The target is the antibiotic biosynthesis monooxygenase from Litoreibacter.

Target sequence: MTINTGPQVAEIVTFTLKDGTDQSAFLATLRATQSWVDGMPGFLGRQVTRGADGRWTDNILWANAACAKAAQDSFGRQTFAPDMGEALNHETLEMRHETVFMAAP

Starting binder sequence: PALKYNPKSPLFKFFSGGLYDKIKAIFEKAKANGEELPLDDDGLLPEEKAAMADMSPSRREYYLAVRRAVLEEQ

The predicted pose of the binder on its target:
């Protein structure tokens, strides 16, 4: 489906985990999010990283802004959404969408 | 840990969506038969108290934060 041929969009989410979060459970939740996002129209790629200071970055590449928006609307209906909401330190949580101007391997 | 939940934040709403709707539905169902909610001494509905009995302390904290957001929007 091609509704919009506009530029690709990076969805960038940064956060730390709430103190006492079971990392094993959080990783299981991340795996569930991957299974879901694999099926979303316009999903192009993802990297989830964690720095030594405990700051996580979830960077998802979308074919266009409409696909990113549709994924946002779908996320709230997923059973893993409350697990994510519980696990994250909301004081450090940030999300932005940025136009992709260049990407290279 | 003093986690701060901002119920008006788009990010809070983004992550709480399904739980928010579930809690809202619990309250709407409880109100269907009258004007007063049948709250216990802790301010909880019986259905909530039963559900929260199985929650971890962390999930209870999160549940109550989302619940507060539901009630403030009413």

Every structure and outcome here is a computational prediction, and none has been measured in an assay.

Trial 1 mutates the binder with P1→R and R59→H, and is predicted to bind worse than the starting design, which serves as the reference until something beats it. P1, in a loop, has no steady contact with the target. R59, in helix 3, forms salt bridges with target D83 and E86, and also has packing and a backbone hydrogen bond with E86. The mutant cannot be placed reliably, but a shorter, mostly neutral histidine would probably struggle to serve that acidic pair.

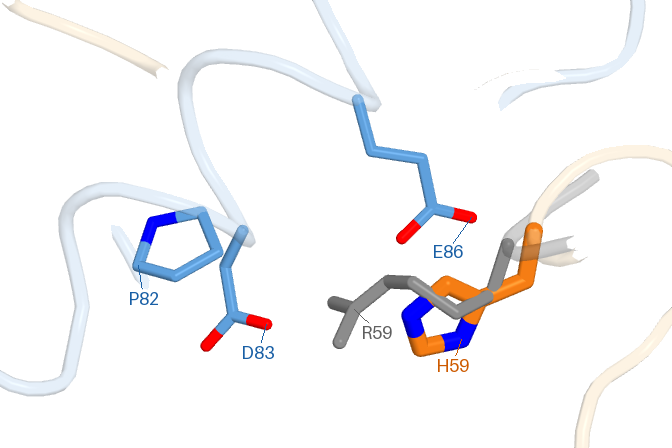
R59→H overlaid on the earlier pose, with the old side chain in gray, the new one in orange, and target P82, D83 and E86 in blue. In every panel, a dashed line is a polar contact in that particular model; the text follows the consensus of the predictions, so the two can differ.

Trial 2 tries K4→T with F15→E, and predicted affinity is much lower. Loop residue K4 lies against target E91 and makes a backbone hydrogen bond with it. F15, in helix 1, sits among target F75, M84, G85, L88 and L93. There is no dependable model of the new contacts, though burying a carboxylate in such a hydrophobic pocket is likely to be costly.

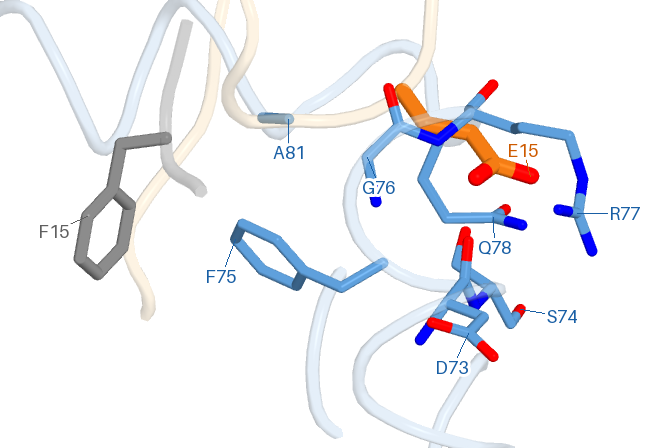
F15→E overlaid on the earlier pose, near target F75, G76, R77 and A81.

In trial 3, F15→V and Y62→H are predicted to destabilize the complex. Y62, in helix 3, rests on target P82, G85 and E86. The mutant's binding mode is uncertain, but both changes plausibly weaken packing: valine reaches less far into the pocket around binder position 15, and histidine offers a smaller, more polar ring at 62.

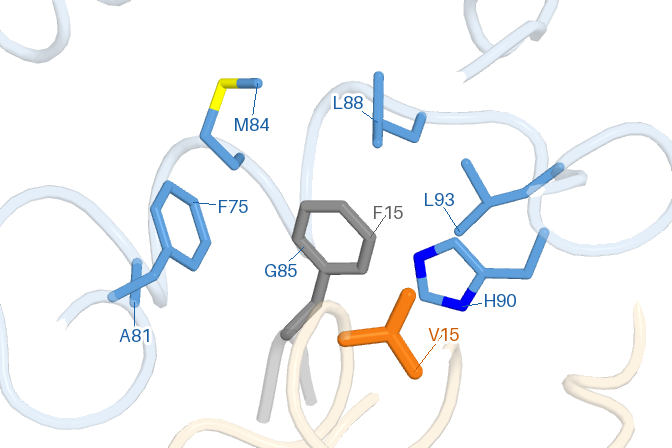
F15→V among target F75, M84, G85, L88 and L93.

Trial 4 pairs F12→R with F15→E and is expected to reduce affinity. Binder F12, in helix 1, only grazes target H90, so it has much less contact to lose than F15. No clear pose emerges. A charge in the hydrophobic pocket is again a reasonable suspect, although the arginine may also contribute.

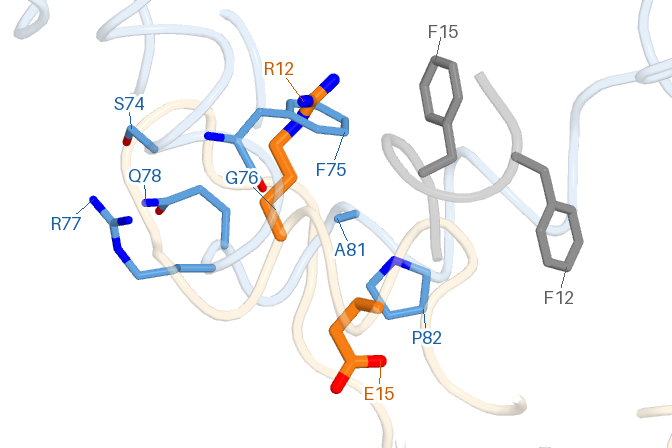
F15→E and F12→R overlaid on the earlier pose, near target F75, G76, R77 and P82.

Trial 5 makes F14→Y and G17→A in helix 1, and is predicted to bind better. F14 leans on target Q72 and F75, and the tyrosine keeps both while also reaching M95. A17 packs against target G76, which the glycine only brushed, and binder D21 gains a salt bridge with target R77. Alanine also favors a helix more than glycine does, so the gain could reflect closer packing, a steadier helix or both. This becomes the reference.

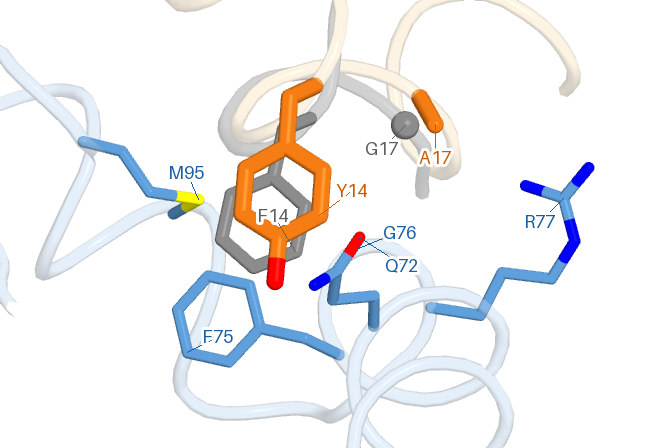
F14→Y and G17→A with target Q72, F75, G76, R77 and M95.

Trial 6 adds L11→A and Y62→F, and predicted affinity is higher. In helix 1, L11 touches target L93, E94 and M95, whereas the alanine sits against H90 and L93. F62 keeps the tyrosine's contacts with target P82, G85 and E86, suggesting that the hydroxyl is dispensable. Elsewhere, binder Y14 gains a hydrogen bond to the backbone of target Q72. Binder S58 loses its hydrogen bond to target K18 and its packing against E86, and binder R59 loses its backbone hydrogen bond with E86. A smaller residue at 11 may let helix 1 settle more comfortably, but the two effects cannot be separated. Both mutations are carried forward.

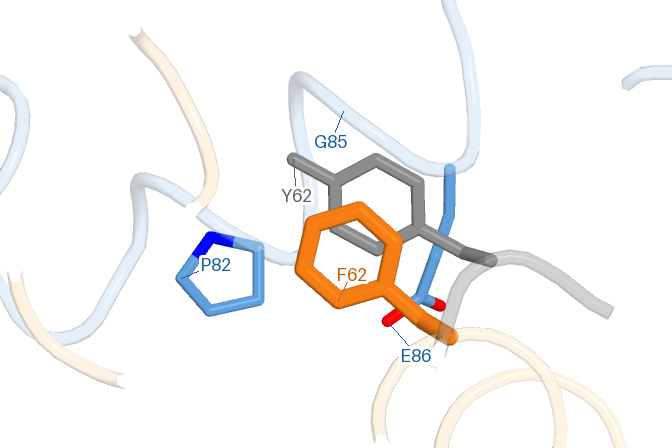
Y62→F against target P82, G85 and E86.

Trial 7, F15→I with R59→K, is predicted to destabilize the complex severely. In the reference, F15 fills the hydrophobic pocket, while R59 lies along target P82 and E86 and pairs with D83 and E86. The mutant has no trustworthy pose. Isoleucine preserves hydrophobicity and lysine preserves charge, so shape probably matters at one or both sites: the flat ring at 15, or the broad guanidinium group at 59.

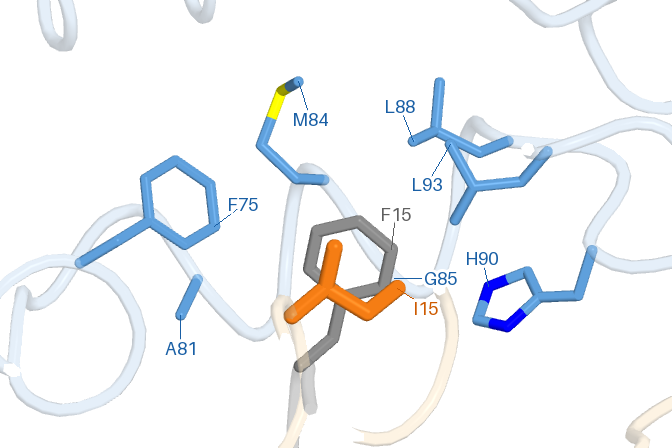
F15→I among target F75, M84, G85, L88 and L93.

Trial 8 introduces S16→A in helix 1 and A51→E in helix 2, and is predicted to bind much worse. Neither position has a lasting target contact before or after. Binder Y14 trades its hydrogen bond to the backbone of target Q72 for one to target E11, and binder A11 loses contact with target H90. These indirect changes do not readily explain so large a drop.

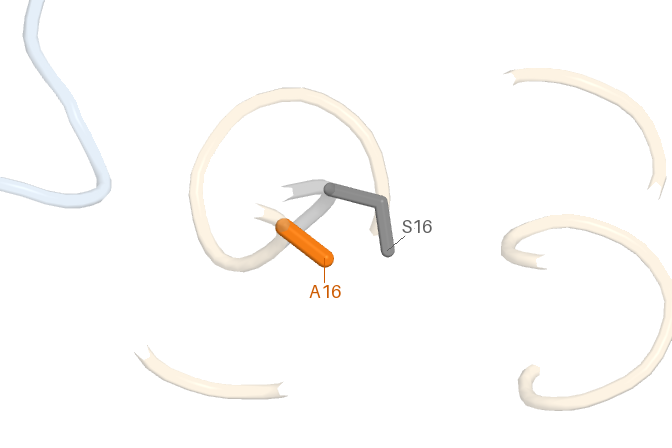
S16→A, with no target residue near enough to draw.

In trial 9, Y14→F and E28→D are expected to enhance affinity. The restored phenylalanine gives up the hydrogen bond to the backbone of target Q72 but still packs against Q72, F75 and M95. Position 28, further along helix 1, stays out of contact with either side chain. The ring at 14 therefore seems sufficient without a hydroxyl, although the contacts do not show why the pair is an improvement. This variant is the new reference.

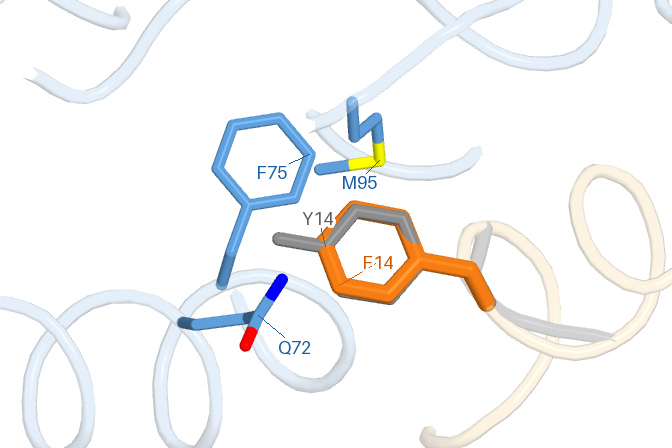
Y14→F beside target Q72, F75 and M95.

Trial 10 tests D21→E with S58→T, and predicted affinity is lower. E21 retains the aspartate's salt bridge to target R77. In helix 3, S58 hydrogen bonds to target E86, whereas the threonine merely rests against it. That lost bond may be the cost, or the longer glutamate may be harder to hold in place.

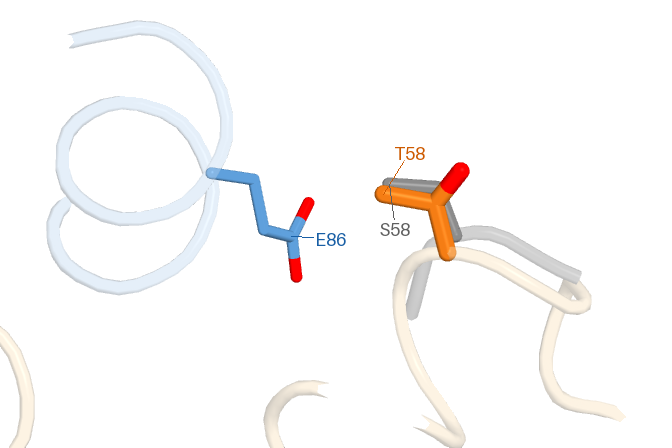
S58→T next to target E86.

Trial 11 combines F12→K and R59→H, and is expected to reduce affinity sharply. In this reference, F12 packs against target H90 and R59 bridges target D83 and E86. The mutant cannot be positioned with confidence. As in trial 1, histidine seems a poor partner for the acids, and losing the ring at 12 could add to the damage.

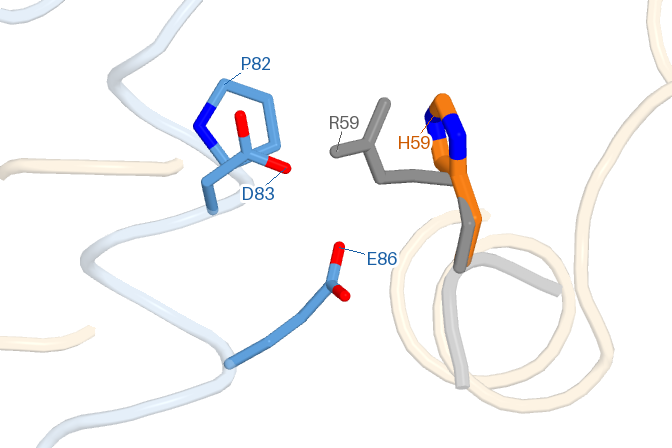
R59→H overlaid on the earlier pose, with target P82, D83 and E86.

With F15→G and D21→Q, trial 12 is predicted to bind far worse. Glycine removes the side chain that occupies the pocket around target F75 and L88, and it may loosen helix 1 as well. Neutral glutamine cannot reproduce the salt bridge to target R77. Both explanations are inferred from the reference, since the mutant's pose is unresolved.

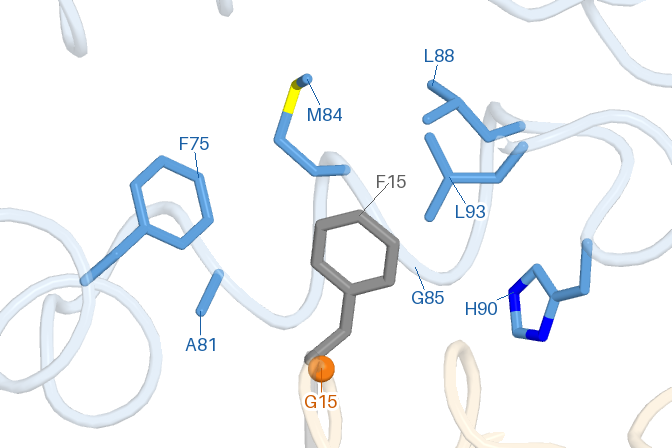
F15→G overlaid on the earlier pose, among target F75, M84, L88 and L93.

Trial 13 changes two binder loop residues, P7→I and L37→I, and predicted affinity is much lower. Neither site engages the target steadily in either design, so the contacts offer no explanation. An effect on the binder's own fold is possible, since proline restricts a loop's backbone and isoleucine branches differently from leucine.

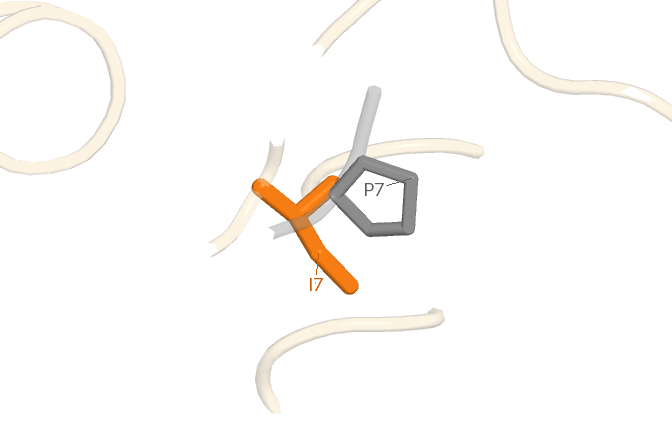
P7→I, with no target residue within drawing range.

In trial 14, A11→T and R59→N are predicted to destabilize the complex strongly. A11 fits against target H90 and L93, where a branched, polar threonine may be awkward. Asparagine has neither the reach nor the charge that R59 brings to target D83 and E86. With no reliable pose for the mutant, either could be responsible.

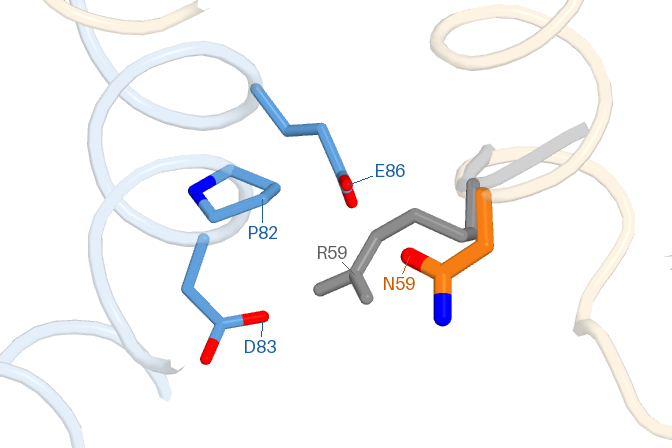
R59→N overlaid on the earlier pose, with target P82, D83 and E86.

Trial 15 makes Y5→Q and A17→E, and is expected to reduce affinity greatly. Loop residue Y5 hydrogen bonds to target K18 and lies against H90, while binder A17 meets target G76. The new arrangement is uncertain. Glutamine presumably cannot replace the aromatic packing, and glutamate may be too large and polar for the close approach to G76.

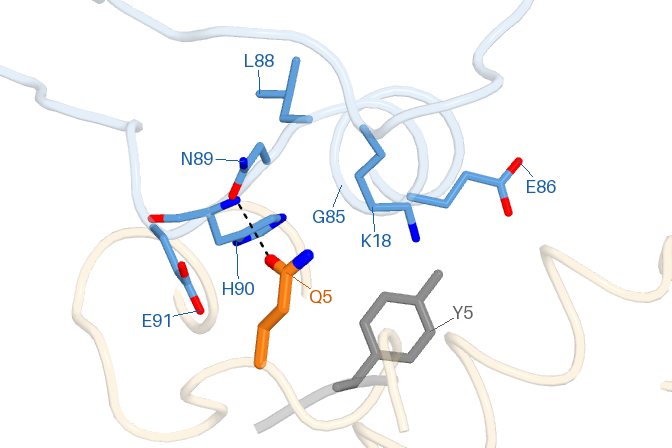
Y5→Q overlaid on the earlier pose, near target K18, E86, H90 and E91.

Trial 16, A17→S with R59→K, is predicted to bind much worse. Here the binder shifts on the target. S17 leaves target G76 and only skims K18, G85, E86 and H90. K59 hydrogen bonds to the backbone of target L93 instead of pairing with D83 and E86, and binder A11 loses its contact with L93. This suggests that the alanine, the arginine or both help hold the original orientation.

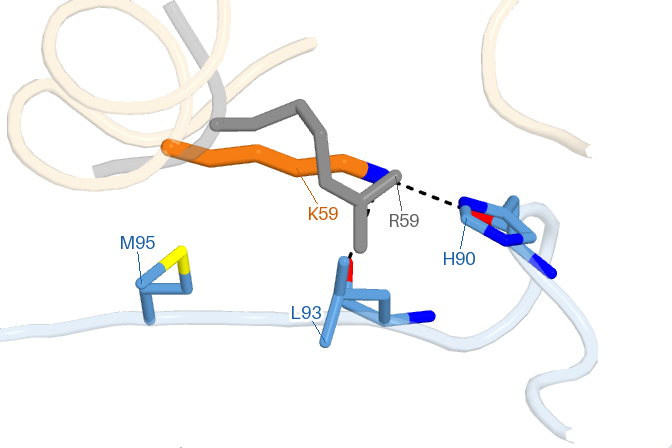
R59→K with the old binder overlaid on the new pose, near target H90, L93 and M95.

Trial 17 pairs D21→P with R59→K, and predicted affinity is far lower. Both original residues form salt bridges, D21 with target R77 and R59 with target D83 and E86, and the mutant finds no convincing pose. Proline removes a charge and probably distorts helix 1. Lysine at 59 again accompanies a large loss, though it is not tested alone.

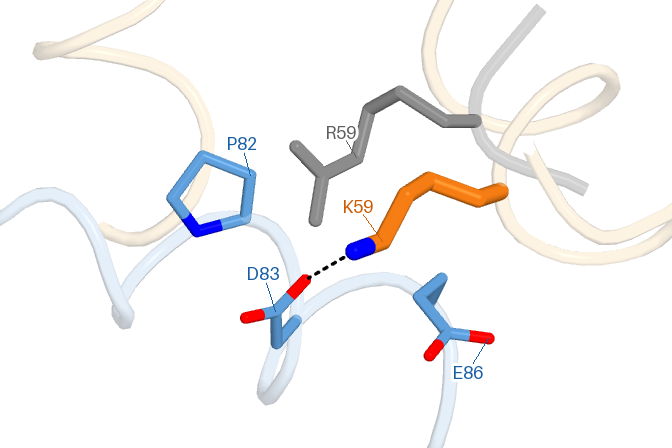
R59→K beside target P82, D83 and E86.

Trial 18 introduces F14→E and F15→Y, and is predicted to destabilize the complex substantially. E14 still touches target Q72 and F75 and hydrogen bonds to Q72, but it loses M95 and brings its negative charge close to target E11. Y15 keeps target F75, G85, L88 and L93 but loses M84. Around them, binder A11 moves from target H90 to M95, binder S58 switches its hydrogen bond from target E86 to K18, and binder R59 regains a backbone hydrogen bond with E86. Charge repulsion and a hydroxyl in a hydrophobic pocket are both plausible causes.

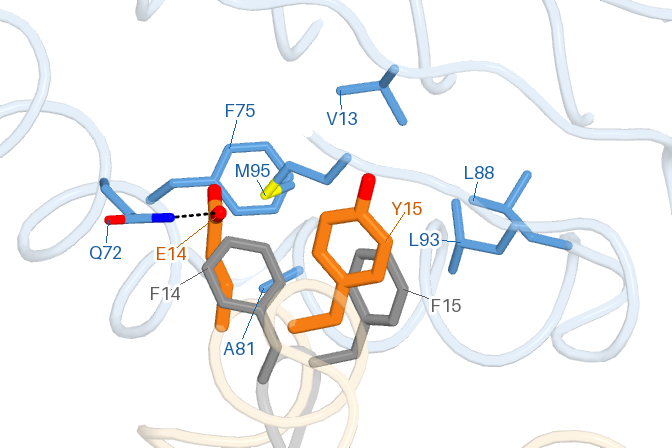
F15→Y and F14→E with target Q72, F75, L88, L93 and M95.

The best design overall is the one from trial 9, which is predicted to bind far better than the start. It carries L11→A, G17→A, E28→D and Y62→F, with position 14 back at phenylalanine.

Final binder sequence: PALKYNPKSPAFKFFSAGLYDKIKAIFDKAKANGEELPLDDDGLLPEEKAAMADMSPSRREFYLAVRRAVLEEQ

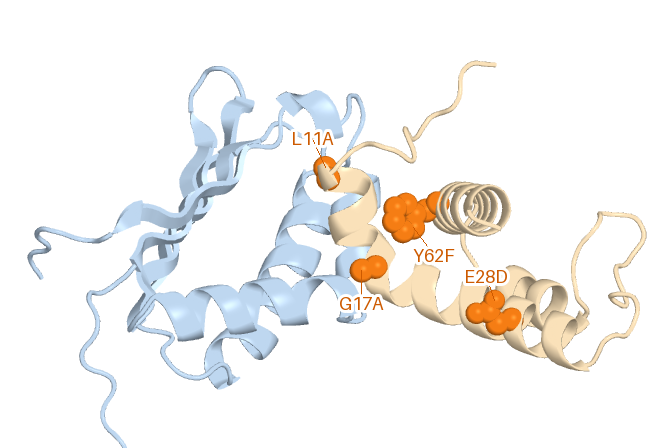
The whole final complex, with the target in pale blue, the binder in pale orange, and side chains that differ from the start as orange spheres.

Against this target, the predictions favor a hydrophobic center on binder helix 1 with complementary charges around it. Phenylalanine at 15 fills the pocket formed by target F75, M84, G85, L88 and L93, and an aromatic ring at 14 covers target Q72, F75 and M95. Small residues suit the close approaches: A11 by target H90 and L93, A17 against target G76, and G18, whose backbone hydrogen bonds to that of G76. Binder Y5 and F12 add aromatic packing on target H90, and D21 supplies an acid for target R77. On helix 3, the favored set is arginine at 59 for target D83 and E86, serine at 58 for a hydrogen bond to E86, and phenylalanine at 62 over P82, G85 and E86.

The predictions argue most consistently against replacing F15 or R59, since every variant that does so fares worse, even with similar side chains. They also disfavor variants with glutamate at 14, polar residues at 17 or proline within helix 1, and positions away from the interface are not automatically safe to change. Because the mutations all come in pairs, these preferences are inferences from recurring patterns and modelled contacts.